A nanobody against a Saccharospirillaceae glyoxalase

The starting design was a 116-residue nanobody that sat across several strands and adjoining loops of a glyoxalase from Saccharospirillaceae, using all three CDRs and a little framework. Every structure and binding outcome here was computed, not measured.

Target sequence: MASNSEHTLVWMDIPVADLDRALTFYRQVLNRTLDDYRPNNPMAVVRSPGGVSCALIEKPSETGQGYGPLPYFNCAGRLDQALSQAKLNGGRILQDIQSIEPYGYRAIVLDSEGNRIALHSPER

Starting binder: EVQLVESGGGLVQPGRSLTLSCAASGFPVSSNGMGWYRQAPGKQRELVAAIAFGFTYYADSVKGRFTISRDNAKNSIYLQMNSLRPEDTALYYCAARETPYSPYYWGQGTQVTVSS

Structure prediction before any mutation:
Amino acid sequence: MASNSEHTLVWMDIPVADLDRALTFYRQVLNRTLDDYRPNNPMAVVRSPGGVSCALIEKPSETGQGYGPLPYFNCAGRLDQALSQAKLNGGRILQDIQSIEPYGYRAIVLDSEGNRIALHSPER
Amino acid sequence: EVQLVESGGGLVQPGRSLTLSCAASGFPVSSNGMGWYRQAPGKQRELVAAIAFGFTYYADSVKGRFTISRDNAKNSIYLQMNSLRPEDTALYYCAARETPYSPYYWGQGTQVTVSS
């Protein structure tokens, strides 16, 4: 049985301007359970048991051109190497490696095409 | 309201085992980052085990001895602690974050004391 550690992605942030509107959209389009964390956190999680889940996060400033969904790529055990390769291959660091306990470590880069992506590892 | 309630701590002899439990309410354990932290007297709180994004993590000092697990039906996580050592003596906390951006939620802690 494949684990989440074999997937290319481990998570995704989907910025939204209006969480109620987005919940209606994603519930209808995906036909999946969404956990609404309000009022404690302006977000909801689209569950994918055994797969990759994603968050709808109220970040209106990130819903436009030059932003959008932020995929977290699986770089387990090789995050420093992956970040070095991103720099060497036309990418640019937006946020250097930081701890996001208990989620592990994340860096945010622009890829060679100008898309924002996250690189992730459970350990450094 | 998010609440995390730890239980299962106690006084044990070296080499014995304990299981810690963390019951969550207002927070589904199934999709979110959860971890066990510990703080010994005079030391900083440290992450000892975590389950997030489909991975498990263990600090080097506990790897091979401790196991974190999740029970979605009981909305709980556990820490199985085997081969306990005096240096594992600490106040153990359950912690949770809904996303990598979210504030931490903390339990009140459960004391583990390992001594002969």
């Amino acid at each position: 049985m494949a684990s989440n550690s074999e997937h290319t992605l481990v998570w995704m942030d989907i910025p939204v301007a209006d969480l109620d509107r987005a919940l209606t959209f994603y519930r209808q389009v995906l036909n999946r359970t969404l956990d609404d964390y309000r009022p404690n956190n302006p977000m909801a999680v689209v569950r994918s048991p055994g797969g990759v889940s994603c968050a709808l996060i109220e970040k209106p400033s990130e819903t436009g051109q030059g932003y959008g969904p932020l995929p977290y790529f699986n770089c387990a055990g090789r995050l420093d190497q992956a970040l070095s390769q991103a720099k060497l291959n036309g990418g640019r660091i937006l946020q250097d490696i930081q701890s996001i306990e208990p989620y592990g470590y994340r860096a945010i880069v622009l890829d060679s095409e100008g898309n924002r992506i996250a690189l992730h590892s459970p350990e450094r | 309201e998010v609440q995390l309630v730890e239980s299962g701590g106690g006084l044990v002899q070296p080499g014995r085992s304990l299981t810690l439990s963390c019951a969550a309410s207002g927070f589904p354990v199934s999709s979110n980052g959860m971890g066990w932290y510990r703080q010994a007297p005079g030391k900083q709180r440290e992450l000892v085990a975590a389950i997030a994004f489909g991975f498990t993590y263990y600090a080097d000092s506990v790897k091979g001895r401790f196991t974190i697990s999740r029970d979605n039906a009981k909305n709980s996580i556990y820490l199985q602690m085997n081969s306990l050592r005096p240096e594992d003596t600490a106040l153990y906390y359950c912690a949770a974050r809904e996303t990598p951006y979210s504030p931490y939620y903390w339990g009140q802690g459960t004391q583990v004391t390992v001594s002969s």

Numbering is sequential along each chain, not by an antibody scheme. In CDR2, Phe53 and Phe55 lay against target Val10 and His120. In CDR3, Tyr101 hydrogen-bonded to target Asp13, Tyr72 and Arg106. Several binder residues surrounded the target's Glu101, Pro102 and Tyr103, while CDR1 reached target Arg47. Each design was made from the best so far, the incumbent, and compared with it.

F55Y seemed to leave predicted affinity lower. The new CDR2 tyrosine hydrogen-bonded to target Asn74 and the Ser5 backbone but lost the phenylalanine's contact with target His120. Accommodating the hydroxyl may have cost more than those bonds returned.

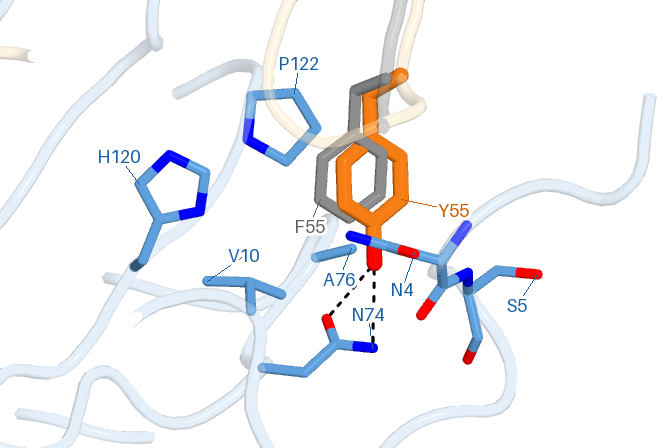
F55Y near target Ser5, Asn74 and His120, with the old side chain gray, the new one orange and target residues blue. Here and below, any dashes link polar atoms that lie close in one sampled model; a bond that most other predictions lack is treated as absent in the text.

P28L in the binder left modelled binding about as it was, and the incumbent stayed. The CDR1 proline had rested against target Arg47, whereas leucine found no lasting partner, suggesting that this contact mattered little.

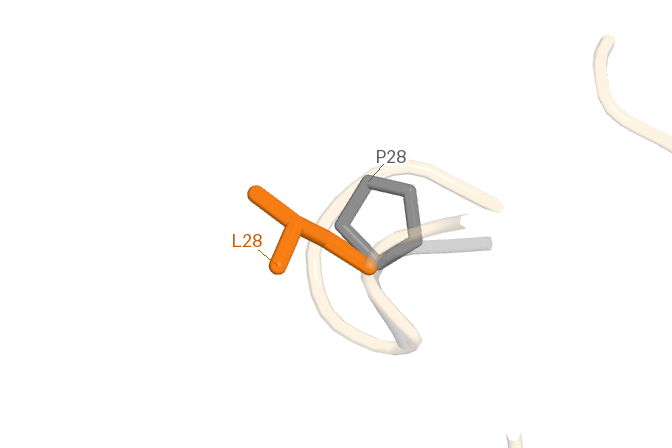
P28L, with the old binder laid onto the new pose and no target residue near enough to draw.

In this model, F53Y+F55R appeared to make the binder far worse at binding. Binder Phe53 had nestled among target Val10, Trp11, Tyr72, Tyr103 and His120, with Phe55 alongside. The variant could not be placed reliably. A hydroxyl and a charge may suit this largely nonpolar patch poorly, though their effects were not separated.

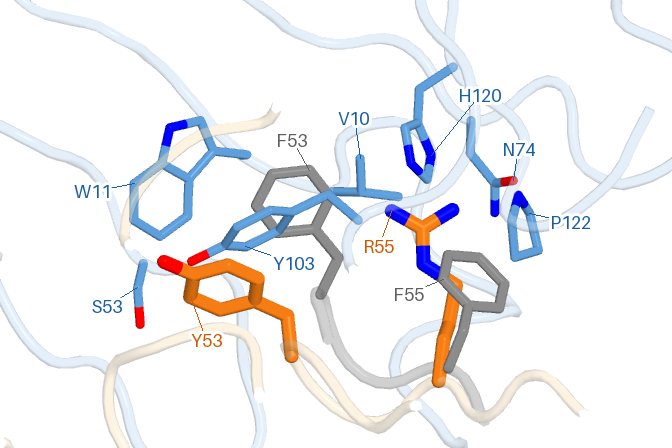
F53Y+F55R laid onto the earlier pose, near target Val10, Trp11, Tyr103 and His120.

For P103S+Y104F, the predicted verdict was favorable, and this design became the incumbent. In CDR3, Pro103 had only grazed target Asn41, and serine made no steady contact. Phe104 gave up tyrosine's hydrogen bond to the target Glu101 backbone but lay against both Glu101 and Pro102. Either better ring packing or a freer loop could account for the gain.

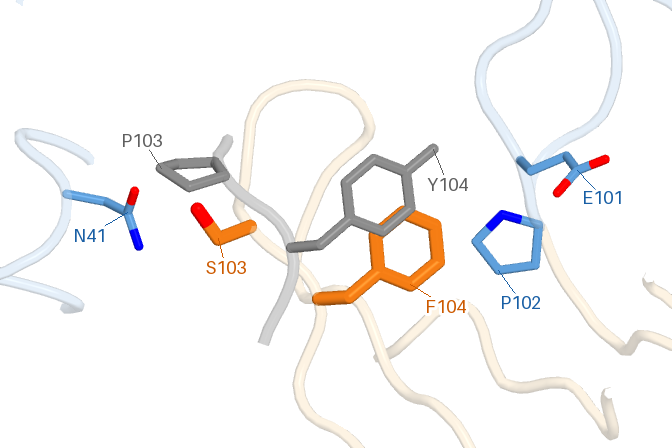
P103S+Y104F beside target Asn41, Glu101 and Pro102.

The predicted call on Y101F was reduced binding. Without its hydroxyl, this CDR3 ring lost the hydrogen bonds to target Asp13, Tyr72 and Arg106 and merely brushed Asp13. That polar cluster probably favors a group able to both donate and accept hydrogen bonds. Elsewhere, target Arg47 traded its contact with binder Pro28 for a hydrogen bond to binder Asn32.

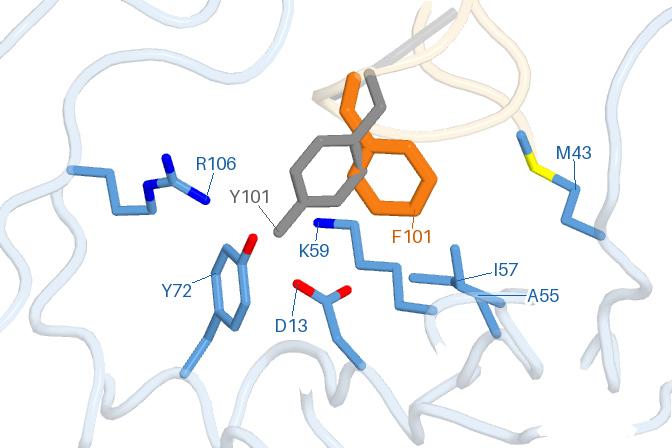
Y101F among target Asp13, Ile57, Tyr72 and Arg106.

F55H seemed to leave computed affinity about where it was, and it was not kept. Phenylalanine had touched target Ser3 through Ser5, Val10, Ala76, His120 and Pro122, while the smaller, more polar histidine retained only Ser5 and Pro122. The contacts did not explain why this was tolerated when tyrosine was not.

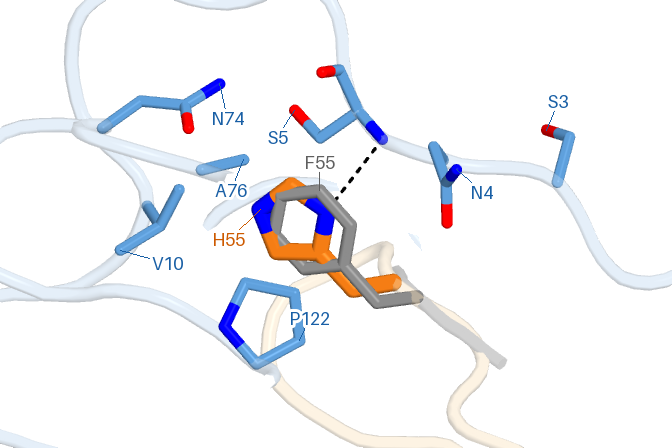
F55H near target Ser5, Val10, Ala76 and Pro122.

S102M in the binder strengthened predicted binding and joined P103S+Y104F in the incumbent. Serine had scarcely reached target Asn41 and Met43, but methionine packed against both and against target Tyr37. Its long, flexible, nonpolar side chain plausibly covered surface that serine left open. Binder Tyr101 also gained contact with target Met43, and target Arg47 exchanged its contact with binder Pro28 for backbone hydrogen bonds with binder Ser31 and Glu98.

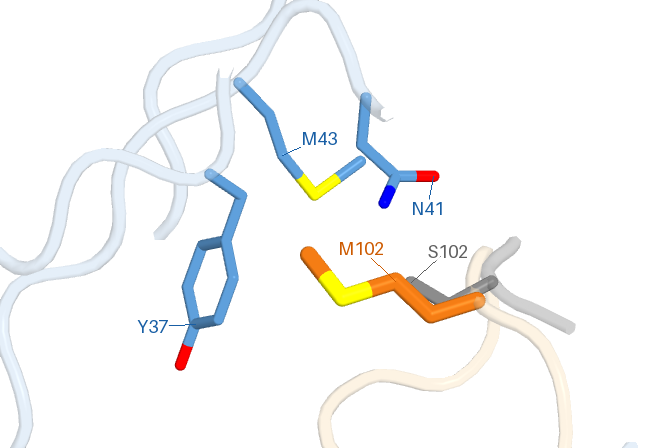
S102M beside target Tyr37, Asn41 and Met43.

In the model, A50Y+A52I left the binder much worse at binding. The two CDR2 alanines had sat against target Pro102 and Tyr103, respectively, and no dependable pose emerged once both were enlarged. There was probably too little room for at least one replacement.

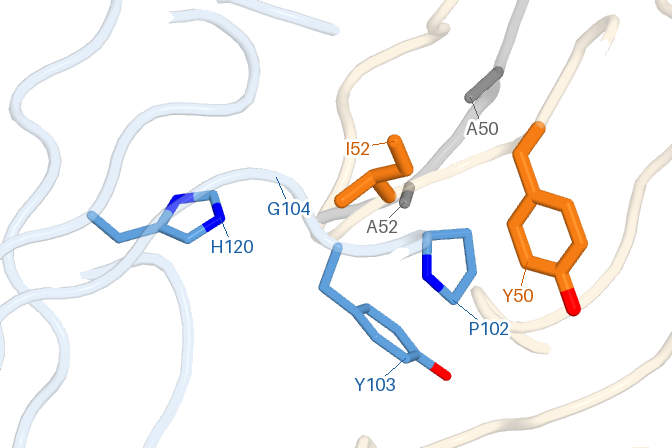
A50Y+A52I near target Pro102, Tyr103 and His120.

For N32Y, the computed verdict was strongly unfavorable. Asparagine had lightly touched target Arg47 and Tyr103, and tyrosine only skimmed target Asn41 and Tyr103. Meanwhile, binder Ser31 and Glu98 lost their backbone hydrogen bonds to Arg47, and Ser31 its packing too. The bulky ring apparently disturbed its neighbors while adding little itself.

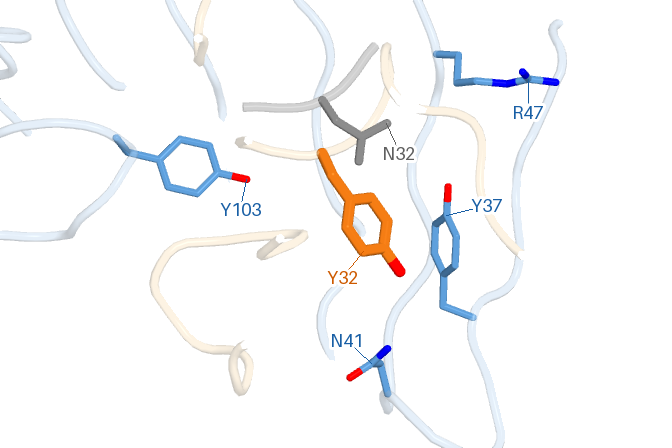
N32Y with target Tyr37, Asn41, Arg47 and Tyr103.

The predicted call on G33V was sharply reduced binding. This CDR1 glycine had made a backbone hydrogen bond to target Tyr103, and the valine variant had no trustworthy placement. A branched side chain may have blocked that close approach or strained the backbone.

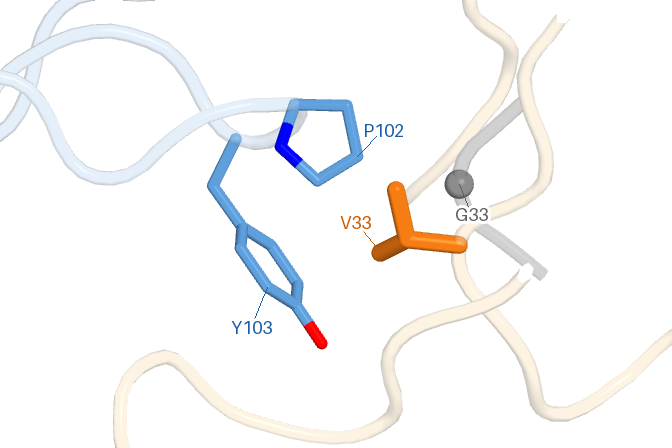
G33V beside target Pro102 and Tyr103.

S31L+N32F seemed to leave predicted affinity far lower. Leucine lay against target Arg47 and Pro49 but lacked serine's backbone hydrogen bond to Arg47, while phenylalanine hardly met target Tyr103. Binder Glu98 also lost its bond to Arg47, and binder Leu47 and Phe53 came away from target Pro102 and Tyr72, respectively. As with N32Y, added bulk in CDR1 may have unsettled the surrounding interface.

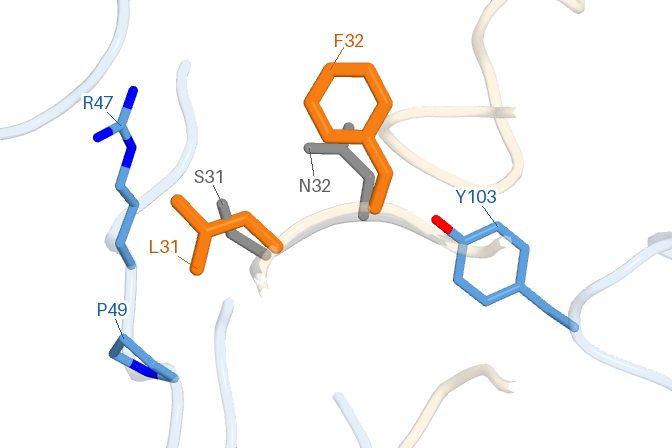
S31L+N32F near target Arg47, Pro49 and Tyr103.

S31L+M102S in the binder greatly weakened modelled binding. Leu31 again touched target Arg47 without the backbone bond, and Ser102 gave up methionine's packing, retaining only faint contact with target Asn41 and Met43. Binder Thr99 also parted from target Trp11. Undoing the earlier methionine gain likely contributed, but leucine was never tested alone.

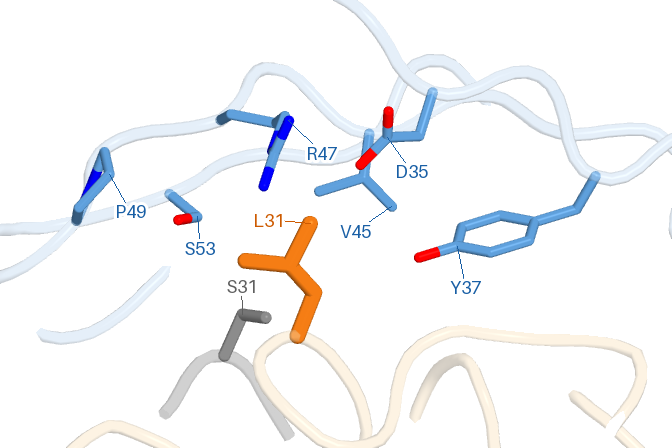
S31L near target Tyr37, Val45, Arg47 and Pro49.

As modelled, T56Q+Y101M made a far poorer binder. Binder position 56 only grazed the target's N-terminus, at Ala2 before and Met1 after. Met101 kept the packing against target Met43 and Ile57 but lost the hydrogen bonds to Asp13, Tyr72 and Arg106, and binder Leu47 left target Pro102. Given Y101F, the missing tyrosine was the likelier cause, though this pair could not establish that.

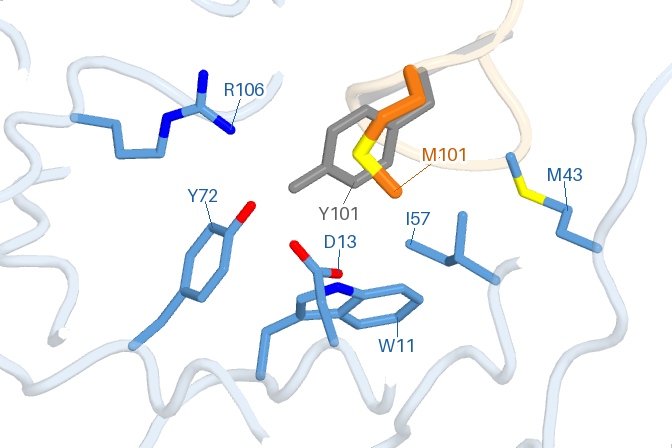
Y101M among target Asp13, Met43, Ile57, Tyr72 and Arg106.

For M102G, the predicted verdict was unfavorable. Glycine lost target Tyr37 and barely reached Asn41 and Met43, and binder Leu47 again slipped off target Pro102. Like serine, glycine was presumably too small to cover this patch.

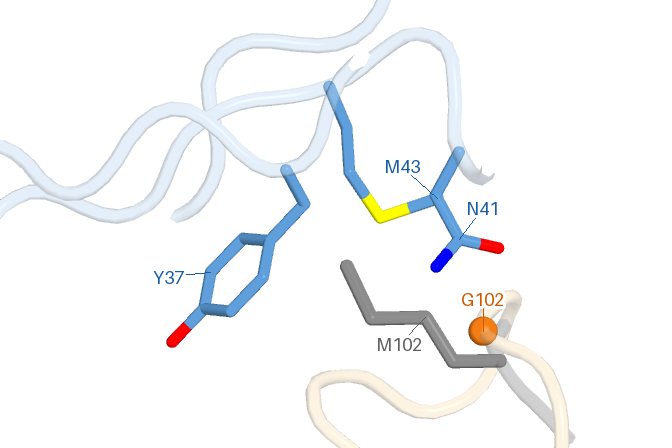
M102G beside target Tyr37, Asn41 and Met43.

The computed call on Y101K was greatly reduced binding. Tyrosine had combined its hydrogen bonds with packing against target Met43 and Ile57, whereas the lysine variant could not be positioned with confidence. Lysine might in principle pair with target Asp13, but it lacks the ring and would bring positive charge near target Arg106.

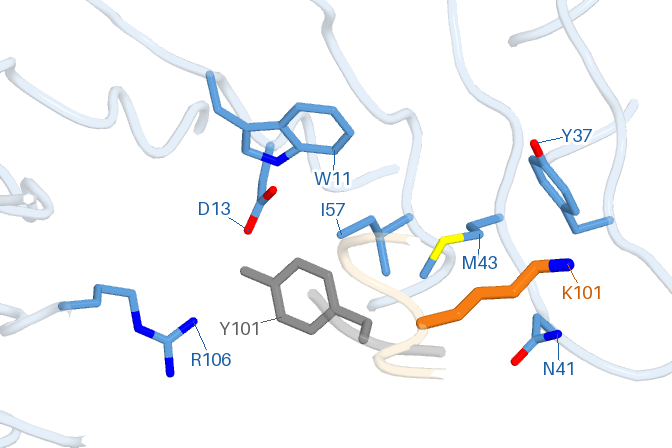
Y101K laid onto the earlier pose, near target Asp13, Met43, Ile57 and Arg106.

T99Y seemed to leave expected affinity much lower. The CDR3 threonine had rested on target Trp11 and Met43. Tyrosine reached target Trp11, Tyr72, Ile100 and Tyr103, but the binder shifted. Its Ser31 lost the bond to target Arg47, and its Leu47 and Phe55 lost target Pro102 and Ser5, respectively. The ring probably fitted only by displacing the rest of the interface.

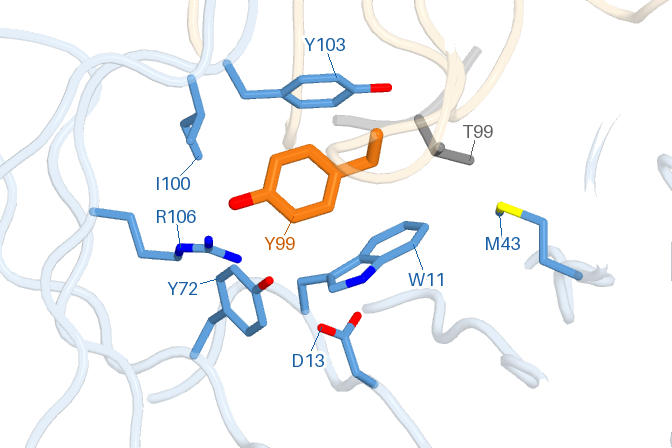
T99Y among target Trp11, Met43, Tyr72, Ile100 and Tyr103.

The best design overall carried S102M+P103S+Y104F, three consecutive mutations in CDR3. It was predicted to bind far better than the start, and its interface was modelled with confidence.

Final binder: EVQLVESGGGLVQPGRSLTLSCAASGFPVSSNGMGWYRQAPGKQRELVAAIAFGFTYYADSVKGRFTISRDNAKNSIYLQMNSLRPEDTALYYCAARETPYMSFYWGQGTQVTVSS

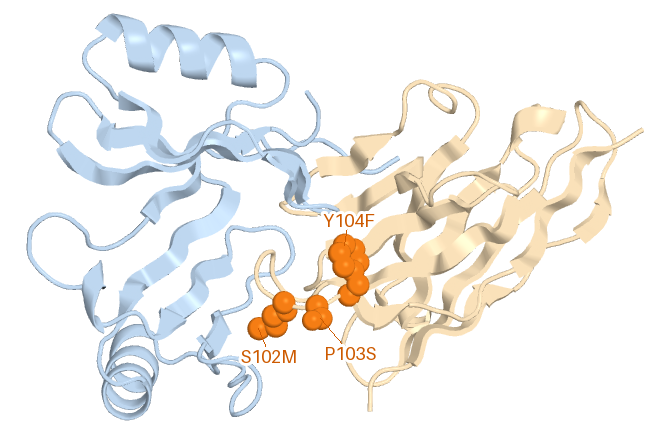
The whole final complex, with the target pale blue, the binder pale orange and the S102M+P103S+Y104F side chains as orange spheres.

Against this target, the predictions favored tyrosine at binder position 101, its hydroxyl meeting target Asp13, Tyr72 and Arg106, and a long nonpolar side chain such as methionine at 102, covering target Tyr37, Asn41 and Met43. Binder Ser103 and Phe104 were favored as a pair. In CDR2, they supported keeping phenylalanine at 53 and 55, with histidine tolerated at 55.

They also favored compact residues where the binder approached closely: Ser31 and Asn32 near target Arg47, Gly33, Ala50 and Ala52 near target Pro102 and Tyr103, and Thr99 against target Trp11. The changes they argued against were adding bulk at these positions, replacing binder Tyr101, and putting tyrosine at binder position 55, even where the new side chain gained contacts of its own.